The target was a protein containing a lambda phage tail tube protein N-terminal domain: MALGKRTKFHRVTTVAEVETSNLVGEIIEIDGLSPTRDTEEDTTYACEDDGDARTYERGQLEPGELTVKIKFKKAENVQAKEMEDEFYAANIDDDEKHMGLYEMHYPITGNPTRKFKAIITGVSEPLPANENMTQEFKFKLSGKIERGTWVEV

The starting design was a 66-residue minibinder: SEFLEKILAVLQFNMDQVKKVMEASDDDLDEEDKEQIKQYIRNAVKATLKLMKREKKRQAKKKKHN

Predicted structure:
Amino acid sequence: MALGKRTKFHRVTTVAEVETSNLVGEIIEIDGLSPTRDTEEDTTYACEDDGDARTYERGQLEPGELTVKIKFKKAENVQAKEMEDEFYAANIDDDEKHMGLYEMHYPITGNPTRKFKAIITGVSEPLPANENMTQEFKFKLSGKIERGTWVEV
Amino acid sequence: SEFLEKILAVLQFNMDQVKKVMEASDDDLDEEDKEQIKQYIRNAVKATLKLMKREKKRQAKKKKHN
Repeated sequence: MALGKRTKFHRVTTVAEVETSNLVGEIIEIDGLSPTRDTEEDTTYACEDDGDARTYERGQLEPGELTVKIKFKKAENVQAKEMEDEFYAANIDDDEKHMGLYEMHYPITGNPTRKFKAIITGVSEPLPANENMTQEFKFKLSGKIERGTWVEV
Repeated sequence: SEFLEKILAVLQFNMDQVKKVMEASDDDLDEEDKEQIKQYIRNAVKATLKLMKREKKRQAKKKKHN
């Protein structure tokens, strides 16, 4: 694990049908990104091999919730500002889901990523720290979490 | 053409992001600002190359008279 390197938080945008991954900042605190999977009881009256024990089948993936505290330059961060604007945007059309696409870049061997769709459910006020700001964002994740790799161009 | 409009959109988006970085820094760029600008430029290049590849495929399908 490299000293001084932190996980980077990215916001993925689509322009002209092309996805680009935009840096938001460094993650200084994170809670979540701990997906789970539901189970459903499927015990039957005639389950002879299991005796009187309950049996279960695999349910849906629950991608969960995520809270990240992000550090960025003290001057206004473009991506953080756009995320804040997304959070405050009014629900004025039924065609707008306010669902964003985000990606975490880990600074470990293999350059792994985690990419997911999410709704921003909370935003803190930015807190100053010397030349930097910190801001907390809360997300409700939706759908699958894609595991991949990132490549420096 | 539709291809050129897509390239213009990609370039405009990324240059708008660069412009916002410069305005936020009051034209006094530090090393983090410079890296952020480089990243937007790299994103523009990658997106343009992807669009060019798609257009090359589309033209190959249409080359009956050209």

The binder's two helices lay across a site running from target Thr13 to Ser21, with further contacts at target Val78, Gln79 and Glu82 and at the target's C-terminus. All structures and binding effects here were predicted by a model, and none were measured. Each candidate was compared with the parent sequence, the best design up to that point. Residues belong to the binder unless marked as the target's.

## Candidate 1

Ala24 to Leu, Glu32 to Asp and Lys50 to Val came together. Ala24 had grazed target Ala75 and Glu76, Glu32 had grazed target Lys73, and Lys50 had rested on target Val18. The candidate ranked better and became the parent sequence. Leu24 settled against target Glu76 and Val50 kept the valine contact, while Asp32 sat near the like-charged target Glu26. Better nonpolar packing may have outweighed that repulsion.

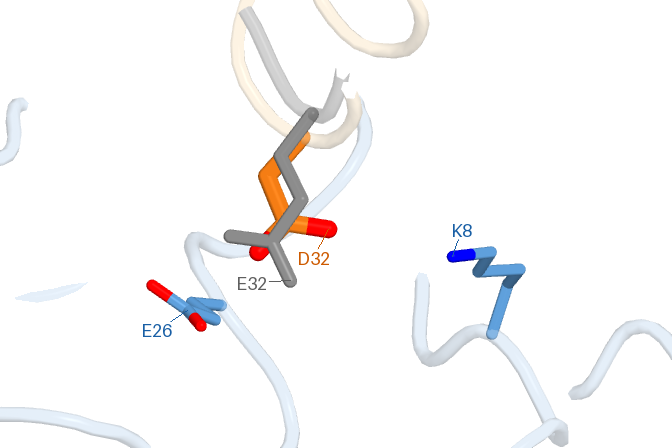
Glu32 to Asp near target Lys8 and Glu26, with the old side chain gray, the new one orange and target residues blue. Here and below, any dashes link polar atoms that lie close in one sampled model; some don't hold up in repeat predictions, and the text doesn't count them.

## Candidate 2

Gln17 to Ile altered a faint contact with target Val78 and Gln79, and Arg54 to Tyr replaced a hydrogen-bond donor to the backbone of target Glu17. The pair ranked far worse, with no reliable placement on the target. Losing arginine's bond was one possible cause.

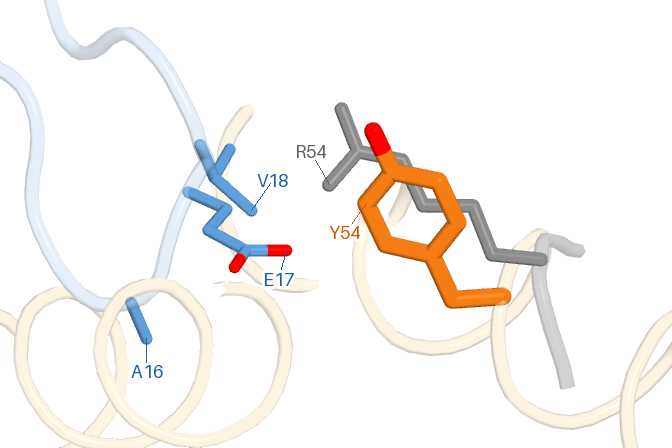
Arg54 to Tyr beside target Ala16, Glu17 and Val18.

## Candidate 3

Glu35 to Arg and Leu51 to Asn changed residues lying against target Leu23 and Val18, respectively. This candidate ranked far worse, and its position was uncertain. Polar asparagine probably made a poor cover for the valine.

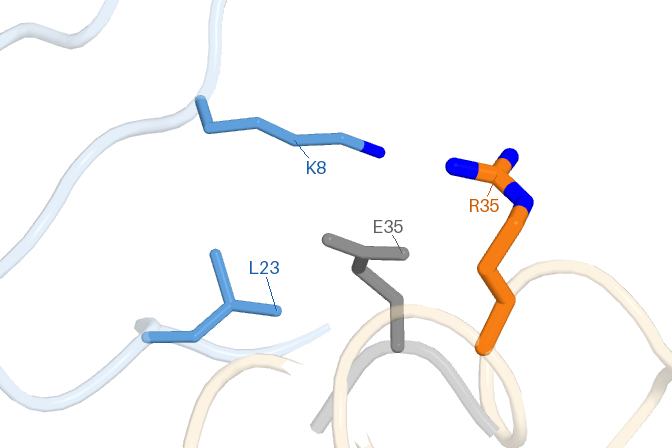
Glu35 to Arg near target Lys8 and Leu23.

## Candidate 4

Lys20 to Arg changed a neighbor of target Val78, and Asp30 to Gly a loop residue brushing target Lys73. The ranking hardly moved, so the parent sequence stayed. Arg20 added a salt bridge to target Glu82, but Glu35 and Gln36 left target Leu23, perhaps cancelling the gain.

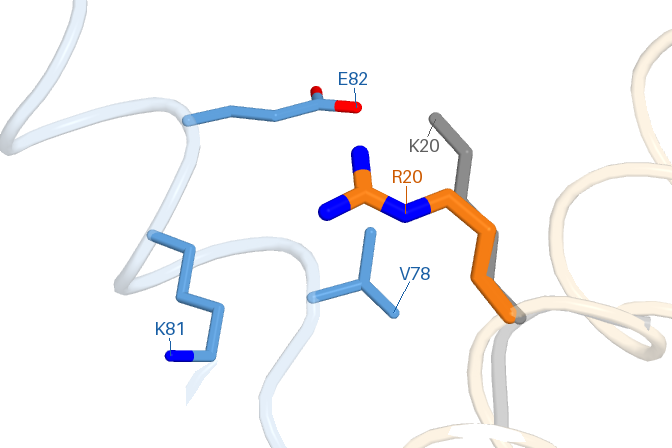
Lys20 to Arg with target Val78, Lys81 and Glu82.

## Candidate 5

Lys6 to Leu accompanied Val10 to Trp. Lys6 had touched target Ala16 and paired with target Glu17, while Val10 had met target Val15. The result ranked far worse, and the model could not place it confidently. Tryptophan may have been too bulky, or the lost charge pair may have mattered.

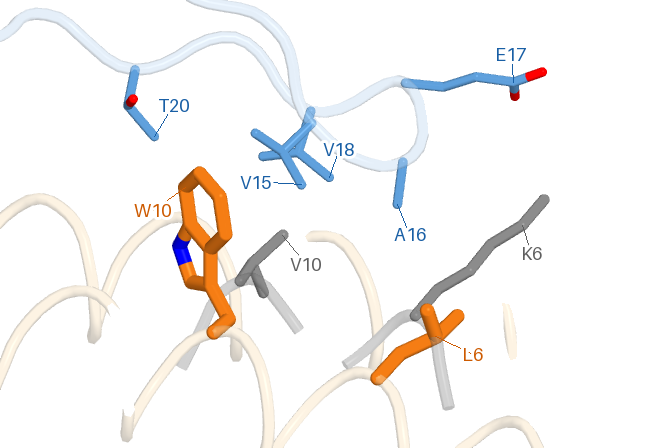
Val10 to Trp and Lys6 to Leu around target Val15, Ala16 and Glu17.

## Candidate 6

Gln17 to Phe replaced the light contact with target Val78 and Gln79, while Asp26 to Gly changed a loop residue with no lasting partner. Ranking far better, this became the parent sequence. Phe17 lay against target Val78 and Glu82, Val21 joined it on that valine, and Lys20 formed a salt bridge to that glutamate. The ring plausibly filled out a hydrophobic cluster, although glycine's contribution could not be separated.

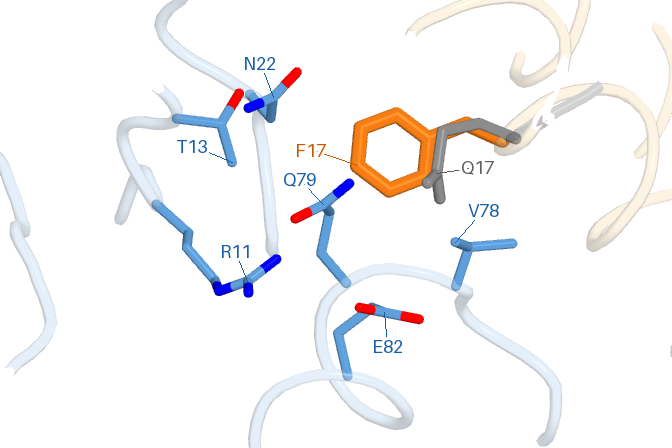
Gln17 to Phe among target Val78, Gln79 and Glu82.

## Candidate 7

The mutations were Leu24 to Asn, Asp33 to Glu and Tyr40 to His. Leu24 had covered target Glu76 and Val78, Asp33 had paired with target Lys74, and Tyr40 had hydrogen-bonded to target Gln79. Together they ranked far worse, and the binder shifted. Glu33 kept the salt bridge, but Asn24 only skimmed target Glu76 and His40 had no stable partner, making those two the likelier causes.

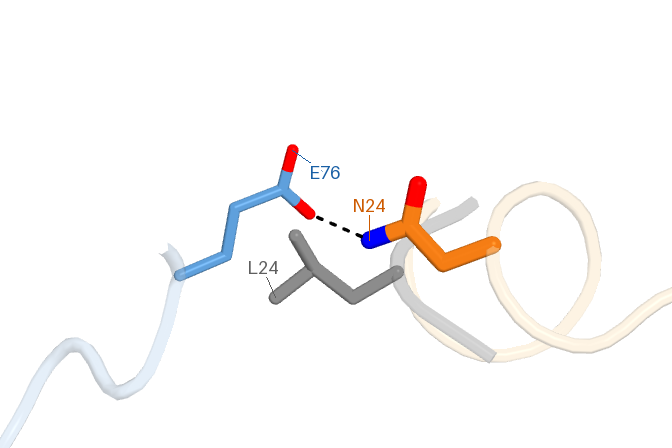
Leu24 to Asn beside target Glu76.

## Candidate 8

Asp16 to Lys changed a residue without a steady contact, and Lys46 to Phe one resting on target Val153. The candidate ranked better, and both mutations were carried forward. Lys16 found no regular partner and Phe46 merely brushed target Glu19 and Thr20, so the contacts did not explain the improvement.

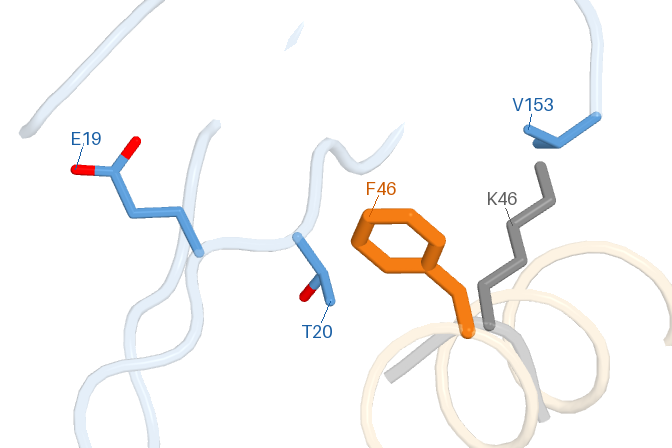
Lys46 to Phe near target Glu19, Thr20 and Val153.

## Candidate 9

Gln39 to Ile came with Val50 to Trp. Gln39 had lain against target Asn22 and Leu23, hydrogen-bonding to the latter's backbone, and Val50 had met target Val18. This combination ranked far worse. Ile39 kept only the packing against target Leu23, while Trp50 still reached the valine. Isoleucine's side chain cannot hydrogen-bond, and tryptophan's bulk may have disturbed Arg54, which traded its backbone bond to target Glu17 for a salt bridge.

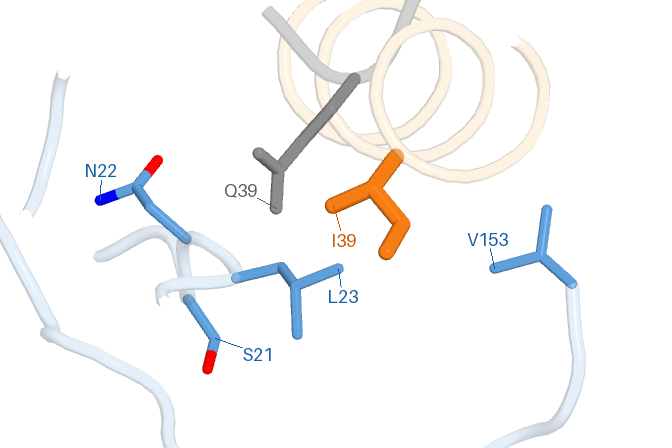
Gln39 to Ile with target Ser21, Asn22 and Leu23.

## Candidate 10

Ser25 to Met, Gln36 to Asp and Tyr40 to Asn were combined. Ser25 had grazed target Lys74, Gln36 had bonded to the backbone of target Val78, and Tyr40 had engaged target Asn22 and Gln79. The design ranked far worse and had no dependable docked position. The shorter side chains at 36 and 40 may have fallen short of their hydrogen-bond partners.

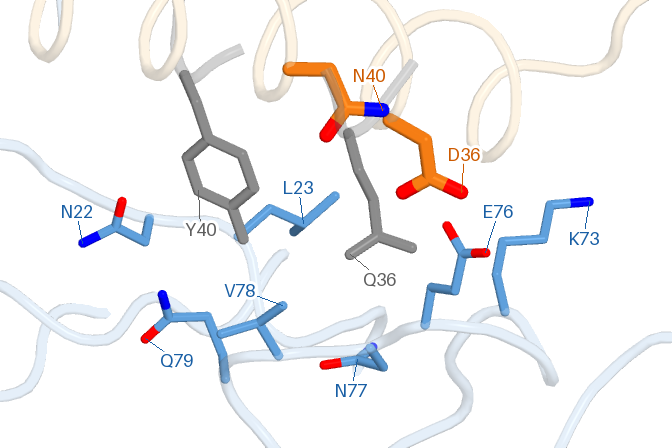
Tyr40 to Asn and Gln36 to Asp near target Asn22, Val78 and Gln79.

## Candidate 11

Phe17 to Arg replaced the ring on target Val78 and Glu82, and Asp30 to His replaced an acid by then paired with target Lys74. These ranked worse. Arg17 still met the valine and formed a salt bridge to the glutamate, but neither His30 nor Asp33 paired with the lysine. The new bridge apparently did not repay the loss of the ring and the old bridges.

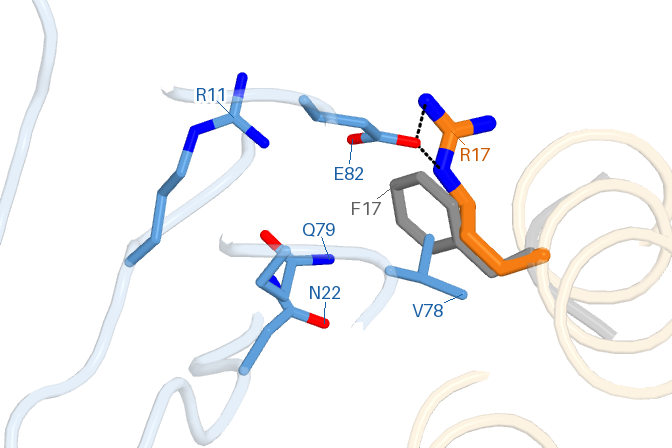
Phe17 to Arg among target Val78, Gln79 and Glu82.

## Candidate 12

Ala47 to Arg and Leu51 to Val both changed residues seated on target Val18. The candidate ranked far worse, with no trustworthy arrangement of the complex. Arginine probably crowded a tight space, and the shorter valine may have left a gap.

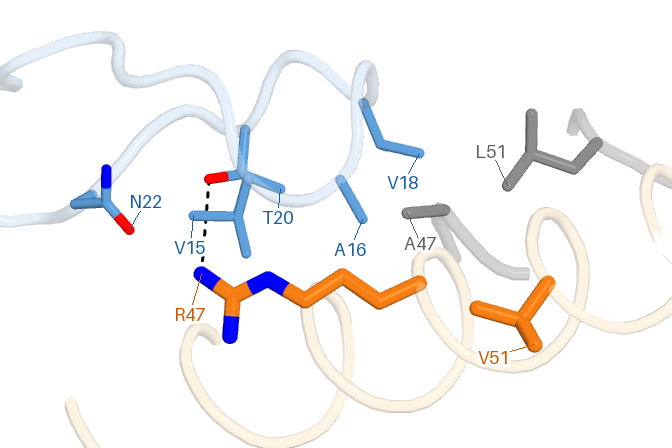
Ala47 to Arg and Leu51 to Val around target Val15, Val18 and Thr20.

## Candidate 13

Asp32 to Glu lengthened a residue lying on target Lys73, and Gln39 to Glu put a charge on the partner of target Asn22 and Leu23. The pair ranked worse. Glu32 reached target Lys73 and Lys74, while Glu39 retained a backbone hydrogen bond to target Leu23 but lost its packing. A charged group is harder to bury than an amide, which may explain the decline.

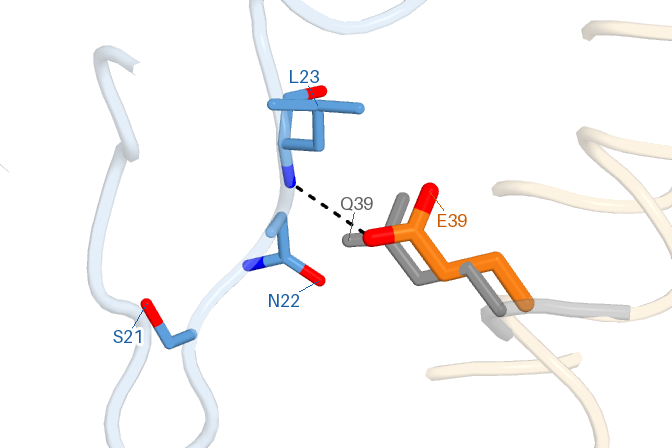
Gln39 to Glu beside target Ser21, Asn22 and Leu23.

## Candidate 14

Asp32 to Phe changed the neighbor of target Lys73, and Arg42 to Val a residue just reaching target Val153. The candidate ranked level with the parent sequence and was not kept. Phe32 lay across target Leu23, Val24 and Gly25, and Val42 met target Val153. These gains were perhaps offset as Lys20 left target Val78 and Asn43 lost its hydrogen bond to target Asn22.

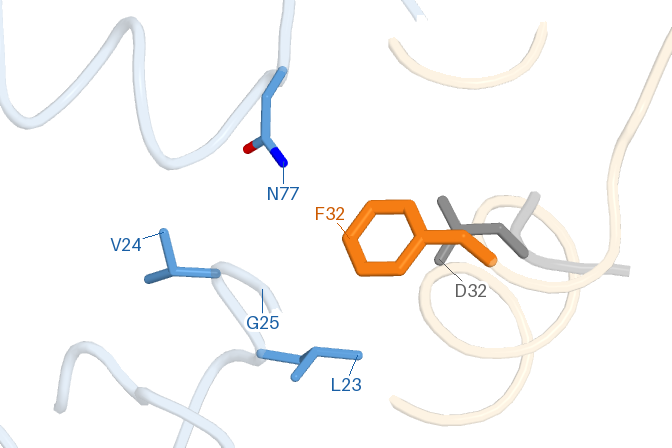
Asp32 to Phe with target Leu23, Val24 and Gly25.

## Candidate 15

Val10 to Ile and Ala47 to Glu enlarged residues touching target Val15 and Val18, respectively. They ranked far worse, leaving the binding mode unresolved. As with arginine, a long charged side chain at 47 probably fitted badly, though isoleucine may have contributed.

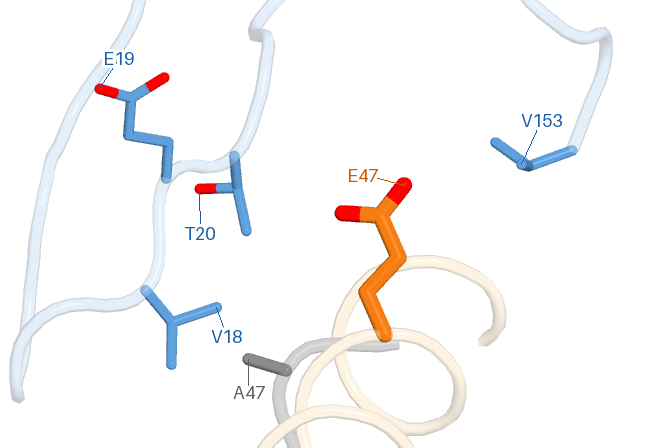
Ala47 to Glu near target Val18, Glu19 and Thr20.

## Candidate 16

Phe17 to Met, Ser25 to Ala and Gln39 to Met came together. Phe17 had covered target Val78 and Glu82, Ser25 had skimmed target Lys74, and Gln39 had held target Asn22 and Leu23. The design ranked far worse and moved on the target. Met17 and Ala25 had no lasting contacts, and Met39 touched target Leu23 without the hydrogen bond. Flexible methionine seemingly replaced neither the ring nor the amide.

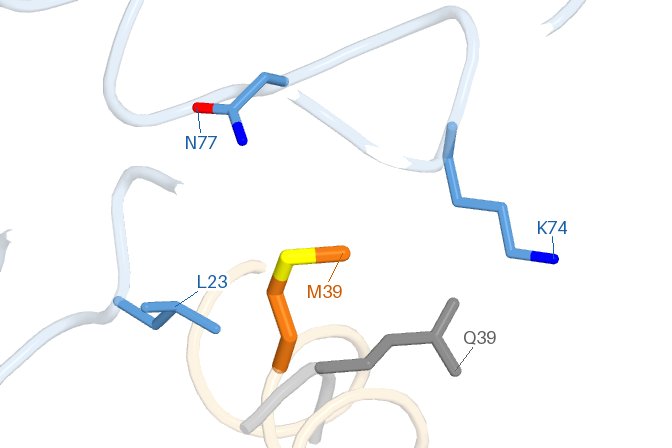
Gln39 to Met near target Leu23, Lys74 and Asn77.

## What this target wants

Candidate 8 was the best design and ranked far better than the start. It carried Asp16 to Lys, Gln17 to Phe, Ala24 to Leu, Asp26 to Gly, Glu32 to Asp, Lys46 to Phe and Lys50 to Val.

Its sequence was: SEFLEKILAVLQFNMKFVKKVMELSGDDLDEDDKEQIKQYIRNAVFATLVLMKREKKRQAKKKKHN

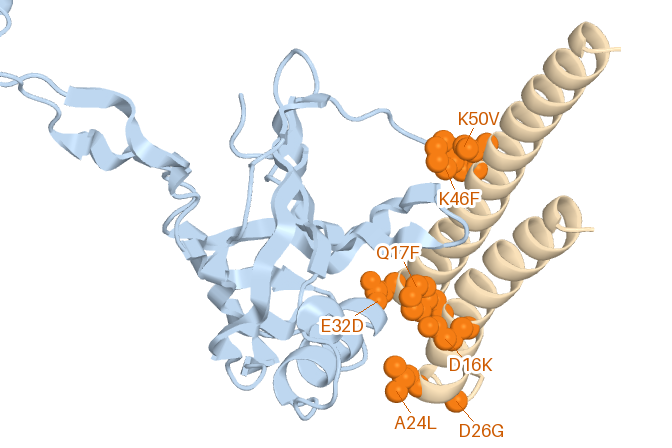
The final complex, with the target pale blue, the binder pale orange and the mutated side chains as orange spheres.

The predictions favored two nonpolar patches joined by hydrogen bonds. At target Val15 and Val18, they favored Val10, Phe13, a small Ala47, and aliphatic Val50 and Leu51. Around target Glu76 and Val78, they favored aromatic Phe17 with Val21 and Leu24. Between the patches, neutral polar Gln36, Gln39, Tyr40 and Asn43 supplied hydrogen bonds. At the edges, Lys20 paired with target Glu82, Asp30 and Asp33 paired with target Lys74, and Arg54 held the backbone of target Glu17.

The predictions disfavored long charged residues at 47, tryptophan at 10 or 50, shorter side chains at 40 or 51, and the replacements tried for Phe17 and Gln39. Because every candidate combined mutations, each of these single-position preferences remained an inference.